# Side-chain replacements in a nanobody against a bacterial arylsulfatase

The target is a bacterial arylsulfatase.

Target sequence: MAPVHDAFRGEWPEARLTNLLDDGLTTERARRPELAEELIERFVDLVRYAHRTGADGILATCSAFGPAIERAAALLPVPVVKPNEAMFRAALARGTDVGMLATFAPSVPTMEDEFAAEAERLGSSAKLRSIVVDSAIDLLRAGDAGSHNRLVAEQAPRLSGCDAVVLAHFSTSQAAERVRARVDVPVFTAPQTAVLALKEAVHGAS

Starting nanobody sequence: QVQLVESGGGLVQAGGSLRLSCAASGSIAGFYYLGWYRQAPGKQRELVAAIIFGRMTNYADSVKGRFTLSRDNAKNTVYLQMNSLKPEDTAVYYCNVGNRGDYWGQGTQVTVSS

In silico complex, binder last:
Amino acid sequence: MAPVHDAFRGEWPEARLTNLLDDGLTTERARRPELAEELIERFVDLVRYAHRTGADGILATCSAFGPAIERAAALLPVPVVKPNEAMFRAALARGTDVGMLATFAPSVPTMEDEFAAEAERLGSSAKLRSIVVDSAIDLLRAGDAGSHNRLVAEQAPRLSGCDAVVLAHFSTSQAAERVRARVDVPVFTAPQTAVLALKEAVHGAS
Amino acid sequence: QVQLVESGGGLVQAGGSLRLSCAASGSIAGFYYLGWYRQAPGKQRELVAAIIFGRMTNYADSVKGRFTLSRDNAKNTVYLQMNSLKPEDTAVYYCNVGNRGDYWGQGTQVTVSS
């Protein structure tokens, strides 16, 4: 929640935020290799509820529900945005050599698949080069965000040849300032780019 | 759905100029991504220029200083001004806009002769 709230404070401070949480969706999603139709329907129902409470736009924070987010976006008269799409699209607009810093290795194949799907939609030959920063997530879980951010930033120079750098996880976004100090290419984060995309969509939908 | 129609292509001699237009059937004000791509025969589609989040403009290195991307939200139109054209700029040029999905035009042919 904090990275998302920080991104709104920085990019769209006049927005009023309401959080909806159904952690039972995440639990059920983890039990199956496929996203079941009944989970898609539950997710869509949650988004419909958010709209009925007066939301002008909705940001989904769990990328494991991509098809559900897309269905909700098609059904509702307000913007519904995915968590990583705008980040990858922004990086792809810089060039075809994109670097990613991650702290949770099991998520990297899924993130790479998401990037590849965005590149394919654009007909781009872009490549994603991923670096997993071992130990950083354990430091963050222990409350040591300073060491987490330092370790992530120490790996950033390995991506100096890229056209852009992305930070894989919402929690990794807190390292952004330190990473930007270590490279001379744009650094994109999912919370910031998702908020910017939603802001454009809401302002254009009226 | 938004439909995009590109125009302004044609045959031009090297060193010449063309202005491409991309007219949208609906509002483009809410799209966070507006861009131009090109594809030469036998090659993959490549980015030419993009505006992201209404404020960040990027150009491919091969066109920097020669091409200018702009938009007119009142007319729902995106433009690509192409100056100092070279034979290697010969391609079909496509307009792309997106906020969740991608909307593409049919393309307009640009041919630059020496």
């Amino acid at each position: 929640m904090a990275p998302v709230h920080d991104a709104f404070r920085g990019e769209w401070p006049e927005a009023r935020l309401t959080n909806l949480l159904d952690d039972g969706l995440t639990t059920e999603r983890a039990r199956r290799p496929e996203l079941a139709e009944e989970l898609i329907e539950r997710f869509v129902d949650l988004v419909r509820y958010a709209h009925r409470t007066g939301a002008d736009g909705i940001l989904a924070t769990c990328s494991a529900f991509g098809p559900a987010i897309e269905r909700a976006a098609a059904l509702l008269p307000v913007p519904v945005v995915k968590p990583n799409e705008a980040m990858f699209r922004a990086a792809l607009a810089r060039g075809t050599d994109v670097g990613m810093l991650a702290t949770f290795a099991p998520s990297v194949p899924t993130m790479e698949d998401e990037f590849a799907a965005e590149a394919e939609r654009l007909g781009s030959s872009a490549k994603l080069r991923s670096i997993v920063v071992d130990s950083a997530i354990d430091l963050l879980r222990a409350g040591d965000a300073g060491s987490h951010n330092r370790l992530v930033a120490e790996q950033a120079p390995r991506l100096s040849g890229c056209d852009a750098v992305v930070l894989a996880h919402f929690s990794t976004s807190q390292a952004a300032e330190r990473v930007r100090a270590r490279v001379d290419v744009p650094v994109f984060t999912a919370p910031q780019t998702a908020v910017l995309a939603l802001k454009e969509a809401v302002h254009g939908a009226s | 759905q938004v439909q995009l129609v590109e125009s302004g292509g044609g045959l031009v001699q090297a060193g010449g100029s063309l202005r491409l237009s991309c007219a949208a059937s609906g509002s483009i004000a809410g799209f966070y991504y507006l861009g131009w791509y090109r594809q030469a025969p036998g090659k993959q589609r490549e980015l030419v220029a993009a505006i992201i989040f209404g404020r960040m403009t990027n150009y491919a290195d091969s066109v920097k200083g020669r091409f200018t991307l702009s938009r007119d939200n009142a007319k729902n139109t995106v433009y690509l001004q192409m100056n100092s054209l070279k034979p290697e700029d010969t391609a079909v040029y496509y307009c792309n806009v997106g906020n969740r999905g991608d909307y593409w035009g049919q393309g307009t042919q640009v041919t630059v002769s020496s």

All structures and binding outcomes described here are computed predictions, not measurements.

## 1. Y32H and R100T

In the starting binder, Y32 of CDR1 rests against target A86, R89, A197 and E200. R100 of CDR3 lies along target A73, V81 and K82 and hydrogen-bonds to the V80 backbone. Carrying Y32H and R100T, the binder is predicted to bind far worse than the starting design. It cannot be placed reliably on the target. Both side chains shrink, which may cost packing at either site.

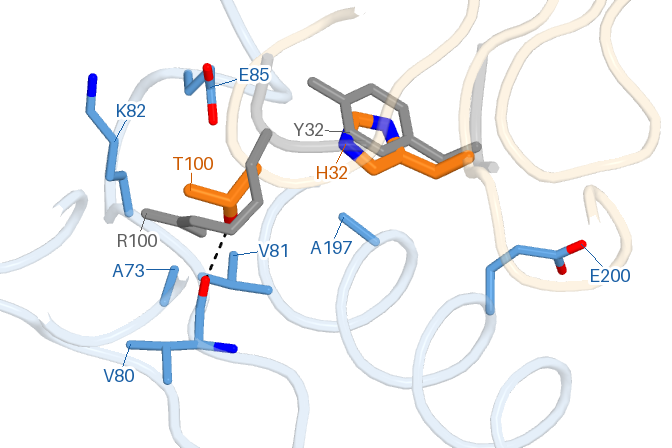
R100T and Y32H near target V80, K82, E85 and E200, with old side chains in gray, new ones in orange and target residues in blue. Dashes in these pictures mark polar contacts in a single prediction; a bond that most other predictions lack is treated as absent in the text.

## 2. Y33M and F53N

Binder Y33 contacts target R89, while F53 of CDR2 sits among target A86, A90, T193, L196 and A197. With Y33M and F53N, the predicted outcome is a large decline in binding. No dependable binding mode emerges. A small polar asparagine probably suits this mostly nonpolar helical patch poorly, although Y33M may contribute.

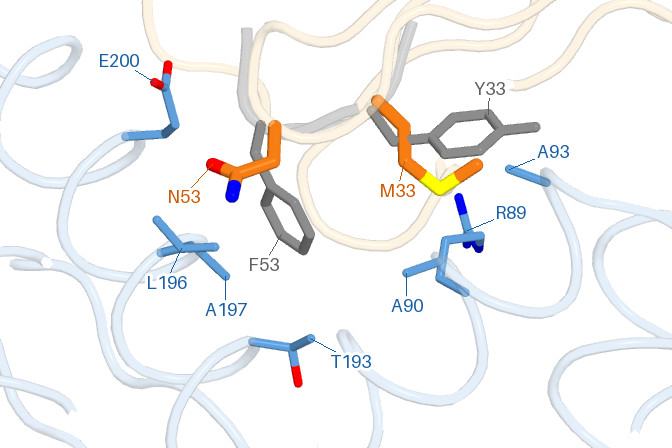
F53N and Y33M, laid onto the earlier design's pose, near target R89, A90, L196 and A197.

## 3. I52L and R100S

Binder I52 in CDR2 touches target A90 and A93, and R100 lies against the target's V80–K82 loop. Together, I52L and R100S favor binding in the model. L52 keeps the A90 contact, while S100 only grazes target E85 and R121. The sparser contacts do not explain the gain, though removing a positive charge beside target K82 may help. This becomes the working design.

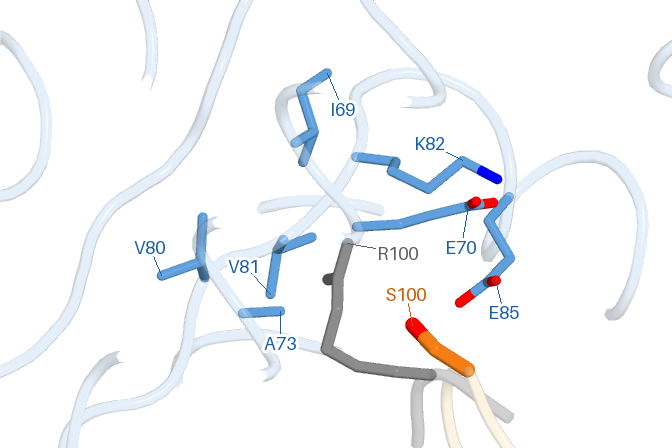
R100S near target A73, V80, V81, K82 and E85.

## 4. N58M and S100Y

Binder N58 in CDR2 hydrogen-bonds to target R94 and the A93 backbone, whereas S100 makes only light contact. Given N58M and S100Y, the binder is expected to bind much less readily than the working design. M58 rests on target A93, R94 and F188, and Y100 on V80, V81, K82 and E85. The added packing may fail to repay the lost hydrogen bonds, which methionine cannot reproduce.

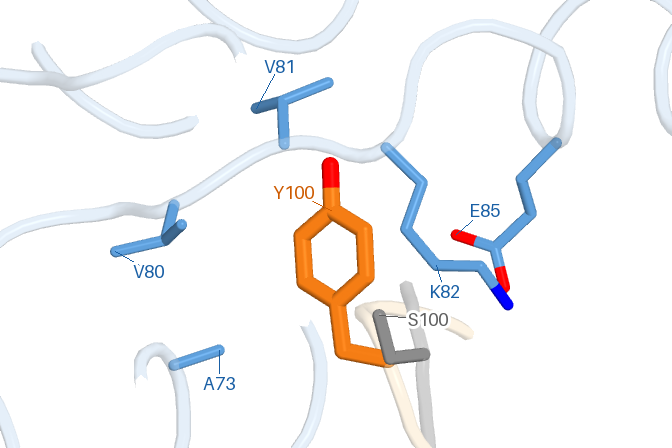
S100Y near target V80, V81, K82 and E85.

## 5. Y33I and R55W

Binder Y33 lies against target R89, and R55 of CDR2 forms a salt bridge with target E11. The Y33I/R55W variant, modelled with the target, appears to be a weaker binder than the working design. I33 still meets R89, but W55 finds no lasting partner, and a salt bridge from binder R71 to target E200 also disappears. Losing these charge pairs is a plausible cause.

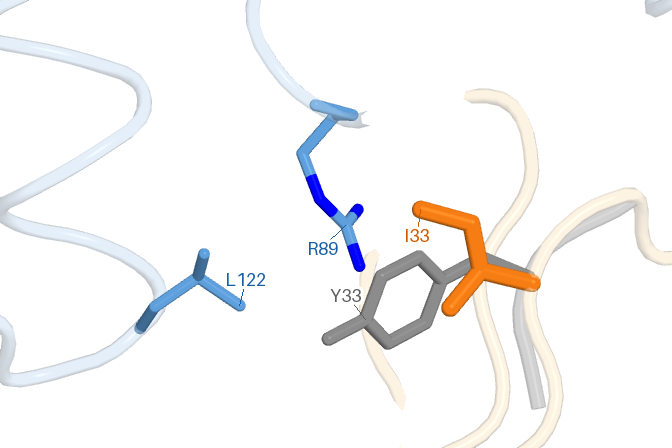
Y33I near target R89 and L122.

## 6. Y33E and G54E

Binder Y33 contacts target R89, and G54 of CDR2 just reaches target E200. Carrying Y33E and G54E, the binder is predicted to bind far worse than the working design. E33 forms a salt bridge with R89, binder N96 gains a hydrogen bond to the same arginine, and binder R55 meets target L196. However, E54 presses against E200, and repulsion between the carboxylates may outweigh these gains, as may loss of the tyrosine ring.

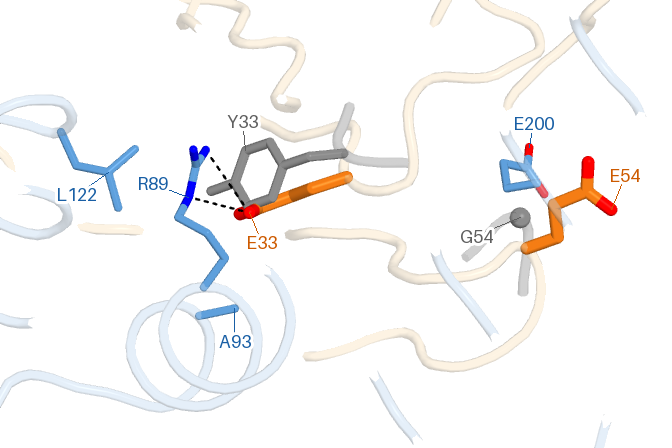
Y33E and G54E near target R89, A93, L122 and E200.

## 7. M56E and D102Y

Binder M56 in CDR2 leans on target F188, and D102 in CDR3 forms a salt bridge with target R89. After M56E and D102Y, the computed outcome is a decline in binding from the working design. E56 merely brushes target R94. Y102 hydrogen-bonds to target R89 and E118 and touches R121, which probably does not offset the loss of a hydrophobic contact and a charge pair.

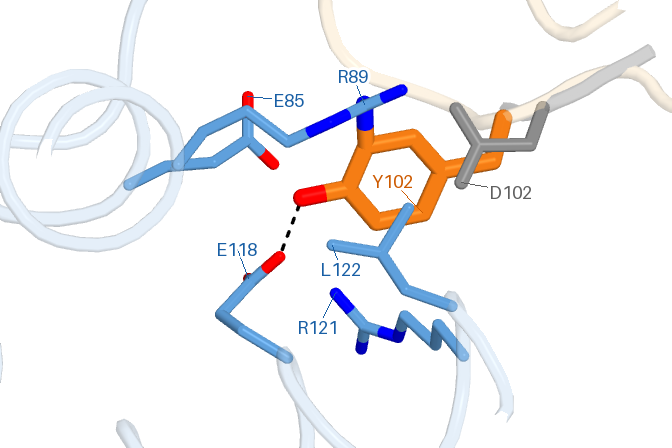
D102Y near target R89, E118 and R121.

## 8. F31I and S100G

Binder F31 in CDR1 skims target E200, as S100 does target E85 and R121. Relative to the working design, F31I and S100G are predicted to disfavor binding. Both new residues make only glancing contacts. Elsewhere, binder A29 gains packing with target V78 and P79, and binder L52 with R89, but binder N58 loses its hold on target R94. That loss, or a more flexible CDR3 with glycine, could be responsible.

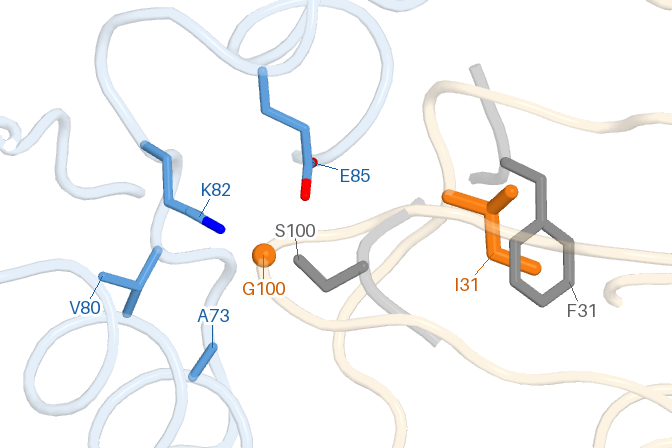
S100G and F31I, shown with target A73, V80, K82 and E85.

## 9. F31H and Y32R

Binder F31 lies at the edge of target E200, while Y32 hydrogen-bonds to target E85 and fits against A86, R89, A197 and E200. With F31H and Y32R, the binder is expected to bind much less readily than the working design. Its position on the target becomes uncertain. A flexible, positive arginine may be a poor substitute for a flat ring beside R89, though its effect is not isolated.

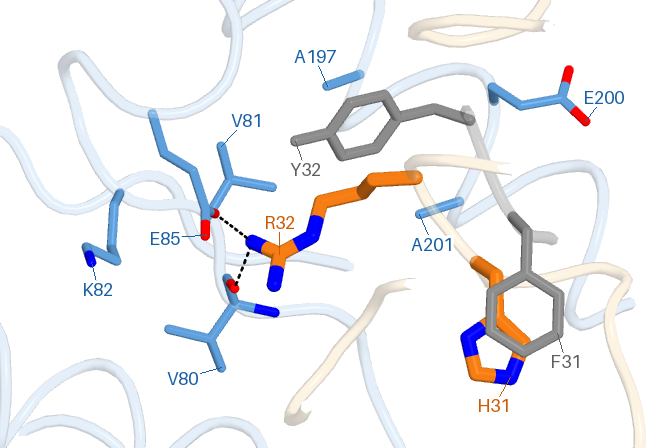
Y32R and F31H near target K82, E85, A197 and E200.

## 10. Y32H and D102W

Binder Y32 spans the target helices bearing A86 and A197, and D102 pairs with target R89. Modelled in the complex, the Y32H/D102W variant seems a far weaker binder than the working design. No trustworthy arrangement is found. Y32H also features in design 1, which casts suspicion on histidine, but tryptophan additionally removes the charge that pairs with R89.

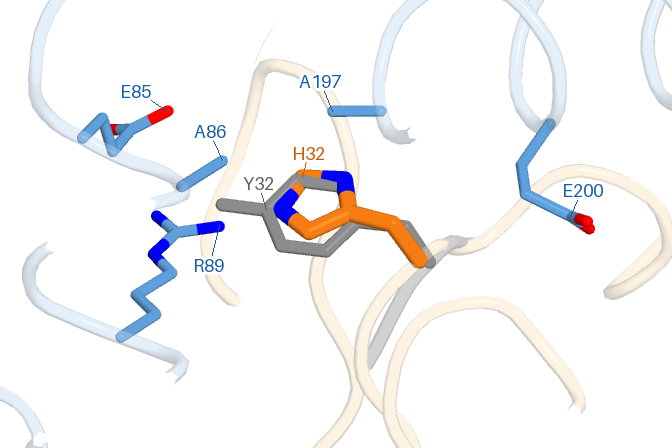
Y32H near target E85, A86, R89, A197 and E200.

## 11. G98L and G101N

In the binder's CDR3, G98 scarcely reaches target R89 and G101 has no persistent target contact. Carrying G98L and G101N, the binder is predicted to bind better than the working design. L98 settles against target E85 and R89, while N101 has no stable partner. Binder A29 gains contact with target G204 and binder N96 hydrogen-bonds to R89, although binder Y32 loses its R89 contact. Leucine plausibly fills space left by glycine, but the gain belongs to the pair. Both replacements join the working design.

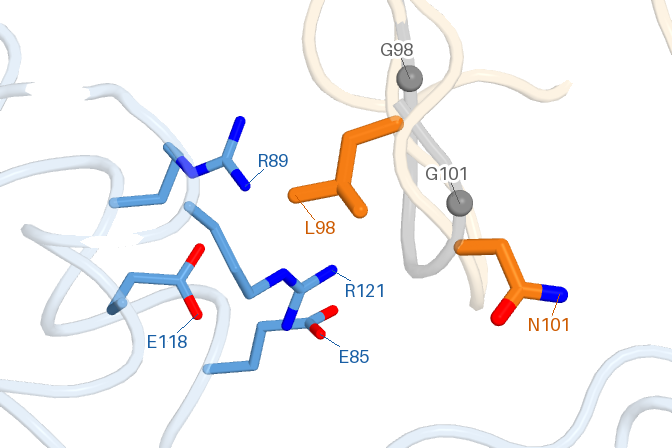
G98L and G101N near target E85, R89, E118 and R121.

## 12. G30D and F31I

Binder G30 in CDR1 lightly touches target E200, A201 and G204, and F31 grazes E200. When G30D and F31I are introduced, predicted binding falls steeply from that of the working design. D30 lies against target A201, G204 and A205, while I31 remains peripheral. A carboxylate may be unfavorable against this largely nonpolar helix end near E200.

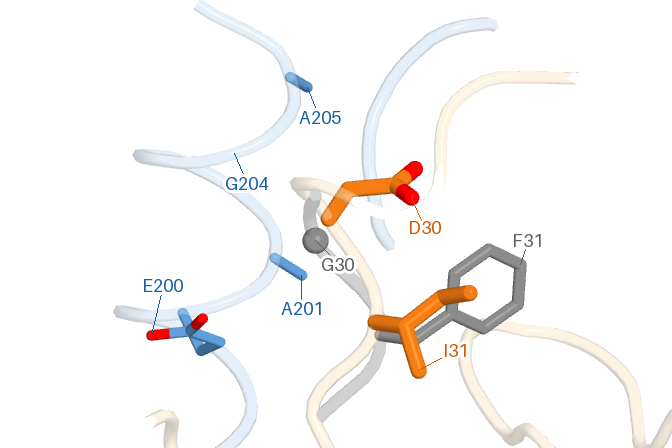
G30D and F31I near target E200, A201, G204 and A205.

## 13. L34M

Binder L34 makes no sustained contact with the target. L34M within CDR1 favors binding in the model, compared with the working design. M34 also stays off the target, but binder Y32 gains a hydrogen bond to the target A86 backbone, and binder L52 and S100 now meet target R89 and K82, respectively. The effect is probably indirect, with altered internal packing adjusting the loops. L34M is carried forward.

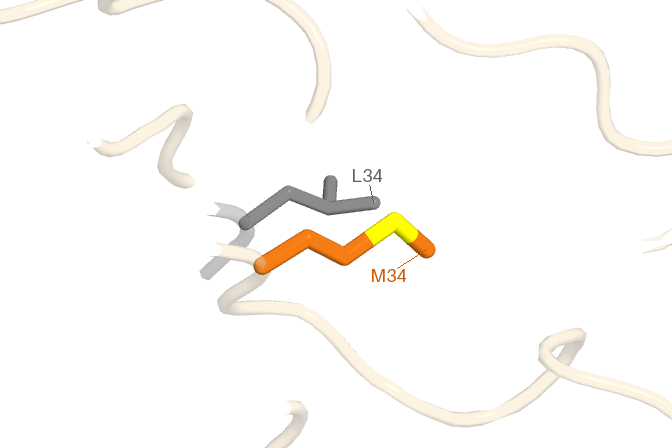
L34M, with no target residue close enough to be drawn.

## 14. Y32V and M56W

Binder Y32 now hydrogen-bonds to target E85 and the A86 backbone, and M56 rests on target F188. Given Y32V and M56W, the binder is expected to bind much less readily than the working design. The model gives no reliable placement. Valine lacks both the reach and the hydroxyl of tyrosine, a likely cost, although the bulk of W56 could also matter.

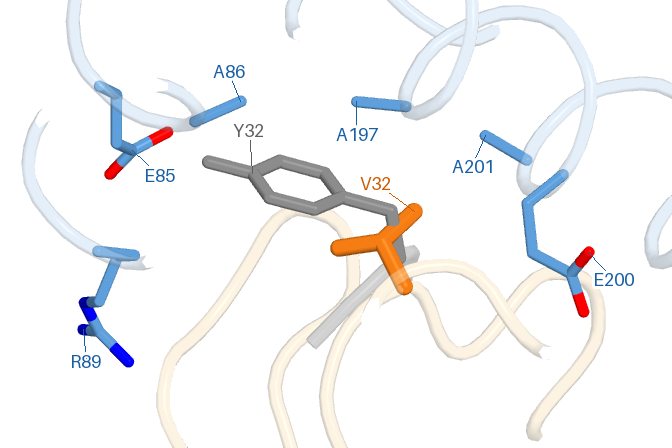
Y32V near target E85, A86, A197 and E200.

## 15. F31Y

Binder F31 has only marginal contact with target E200. The F31Y variant, modelled with the target, appears to bind about as well as the working design. Y31 grazes E200 in the same way, suggesting that the added hydroxyl has little to engage. The working design keeps F31.

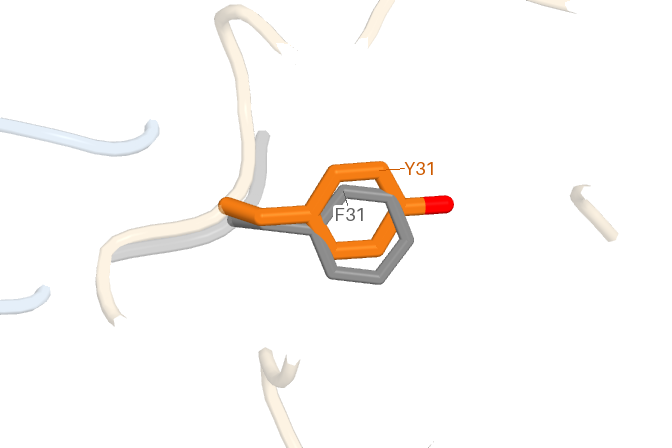
F31Y, with no target residue near enough to be shown.

## 16. L52P and F53W

Binder L52 contacts target R89 and A90, and F53 nestles among target A86, T193, L196 and A197. Carrying L52P and F53W, the binder is predicted to bind far worse than the working design. The complex is too uncertain to assign contacts. Proline may distort the CDR2 backbone, tryptophan may be too large for the patch, or both.

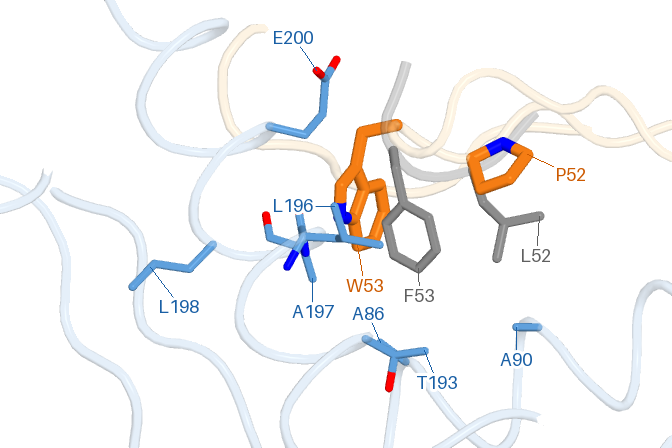
F53W and L52P, laid onto the earlier design's pose, near target A86, A90, T193, L196 and A197.

## 17. G30D

Binder G30 sits loosely beside target P79, A201, G204 and A205. With G30D alone, the computed outcome is a decline in binding from the working design. D30 only brushes A201 and A205, and binder N58 loses its hydrogen bond to target R94. Aspartate thus seems unfavorable by itself, perhaps because its charge finds no partner. The larger drop in design 12 suggests a further cost from F31I, although that design also lacks L34M.

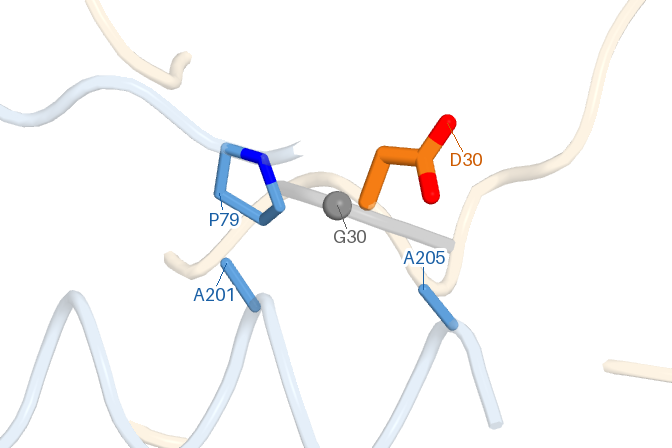
G30D near target P79, A201 and A205.

## Overall best design

Design 13 is the best overall. It carries L34M, I52L, G98L, R100S and G101N, has a confidently modelled interface, and is predicted to bind far better than the starting nanobody.

Final sequence: QVQLVESGGGLVQAGGSLRLSCAASGSIAGFYYMGWYRQAPGKQRELVAAILFGRMTNYADSVKGRFTLSRDNAKNTVYLQMNSLKPEDTAVYYCNVLNSNDYWGQGTQVTVSS

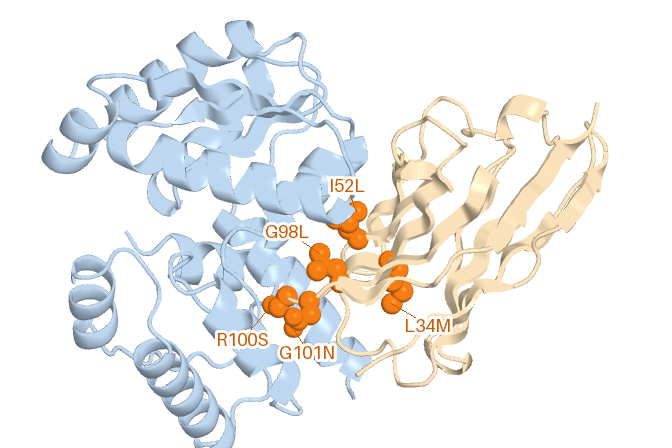
The whole final complex, with the target in pale blue, the binder in pale orange and side chains that differ from the start as orange spheres.

## What the target wants from a binder

The predictions favor aromatic anchors on the target helices bearing A86 and A197. Binder Y32 supplies both packing and hydrogen bonds, and F53 covers the mostly nonpolar patch around target L196. Every design that replaces either loses a reliable binding mode, though always alongside a second replacement.

Around target R89, the favored binder side chains are tyrosine at 33, leucine at 52 and 98, and aspartate at 102, which forms salt bridges with target R89 and R121 despite nearby E118. Binder M56 adds hydrophobic contact with target F188, as framework Y37 and W104 do with target L122. The polar links from binder N58 to target R94 and from binder R71 to target E200 also appear worth preserving.

Small polar residues suit binder positions 100 and 101, which in the final model hydrogen-bond to the backbones of target V80 and E70, respectively. Methionine at binder position 34 improves predicted binding without steadily touching the target.

The predictions argue against aspartate at binder position 30 and, less directly, glutamate at 54 beside target E200 or isoleucine at 31. They also disfavor designs that give up established hydrogen bonds or salt bridges for bulkier side chains, even when these add contacts.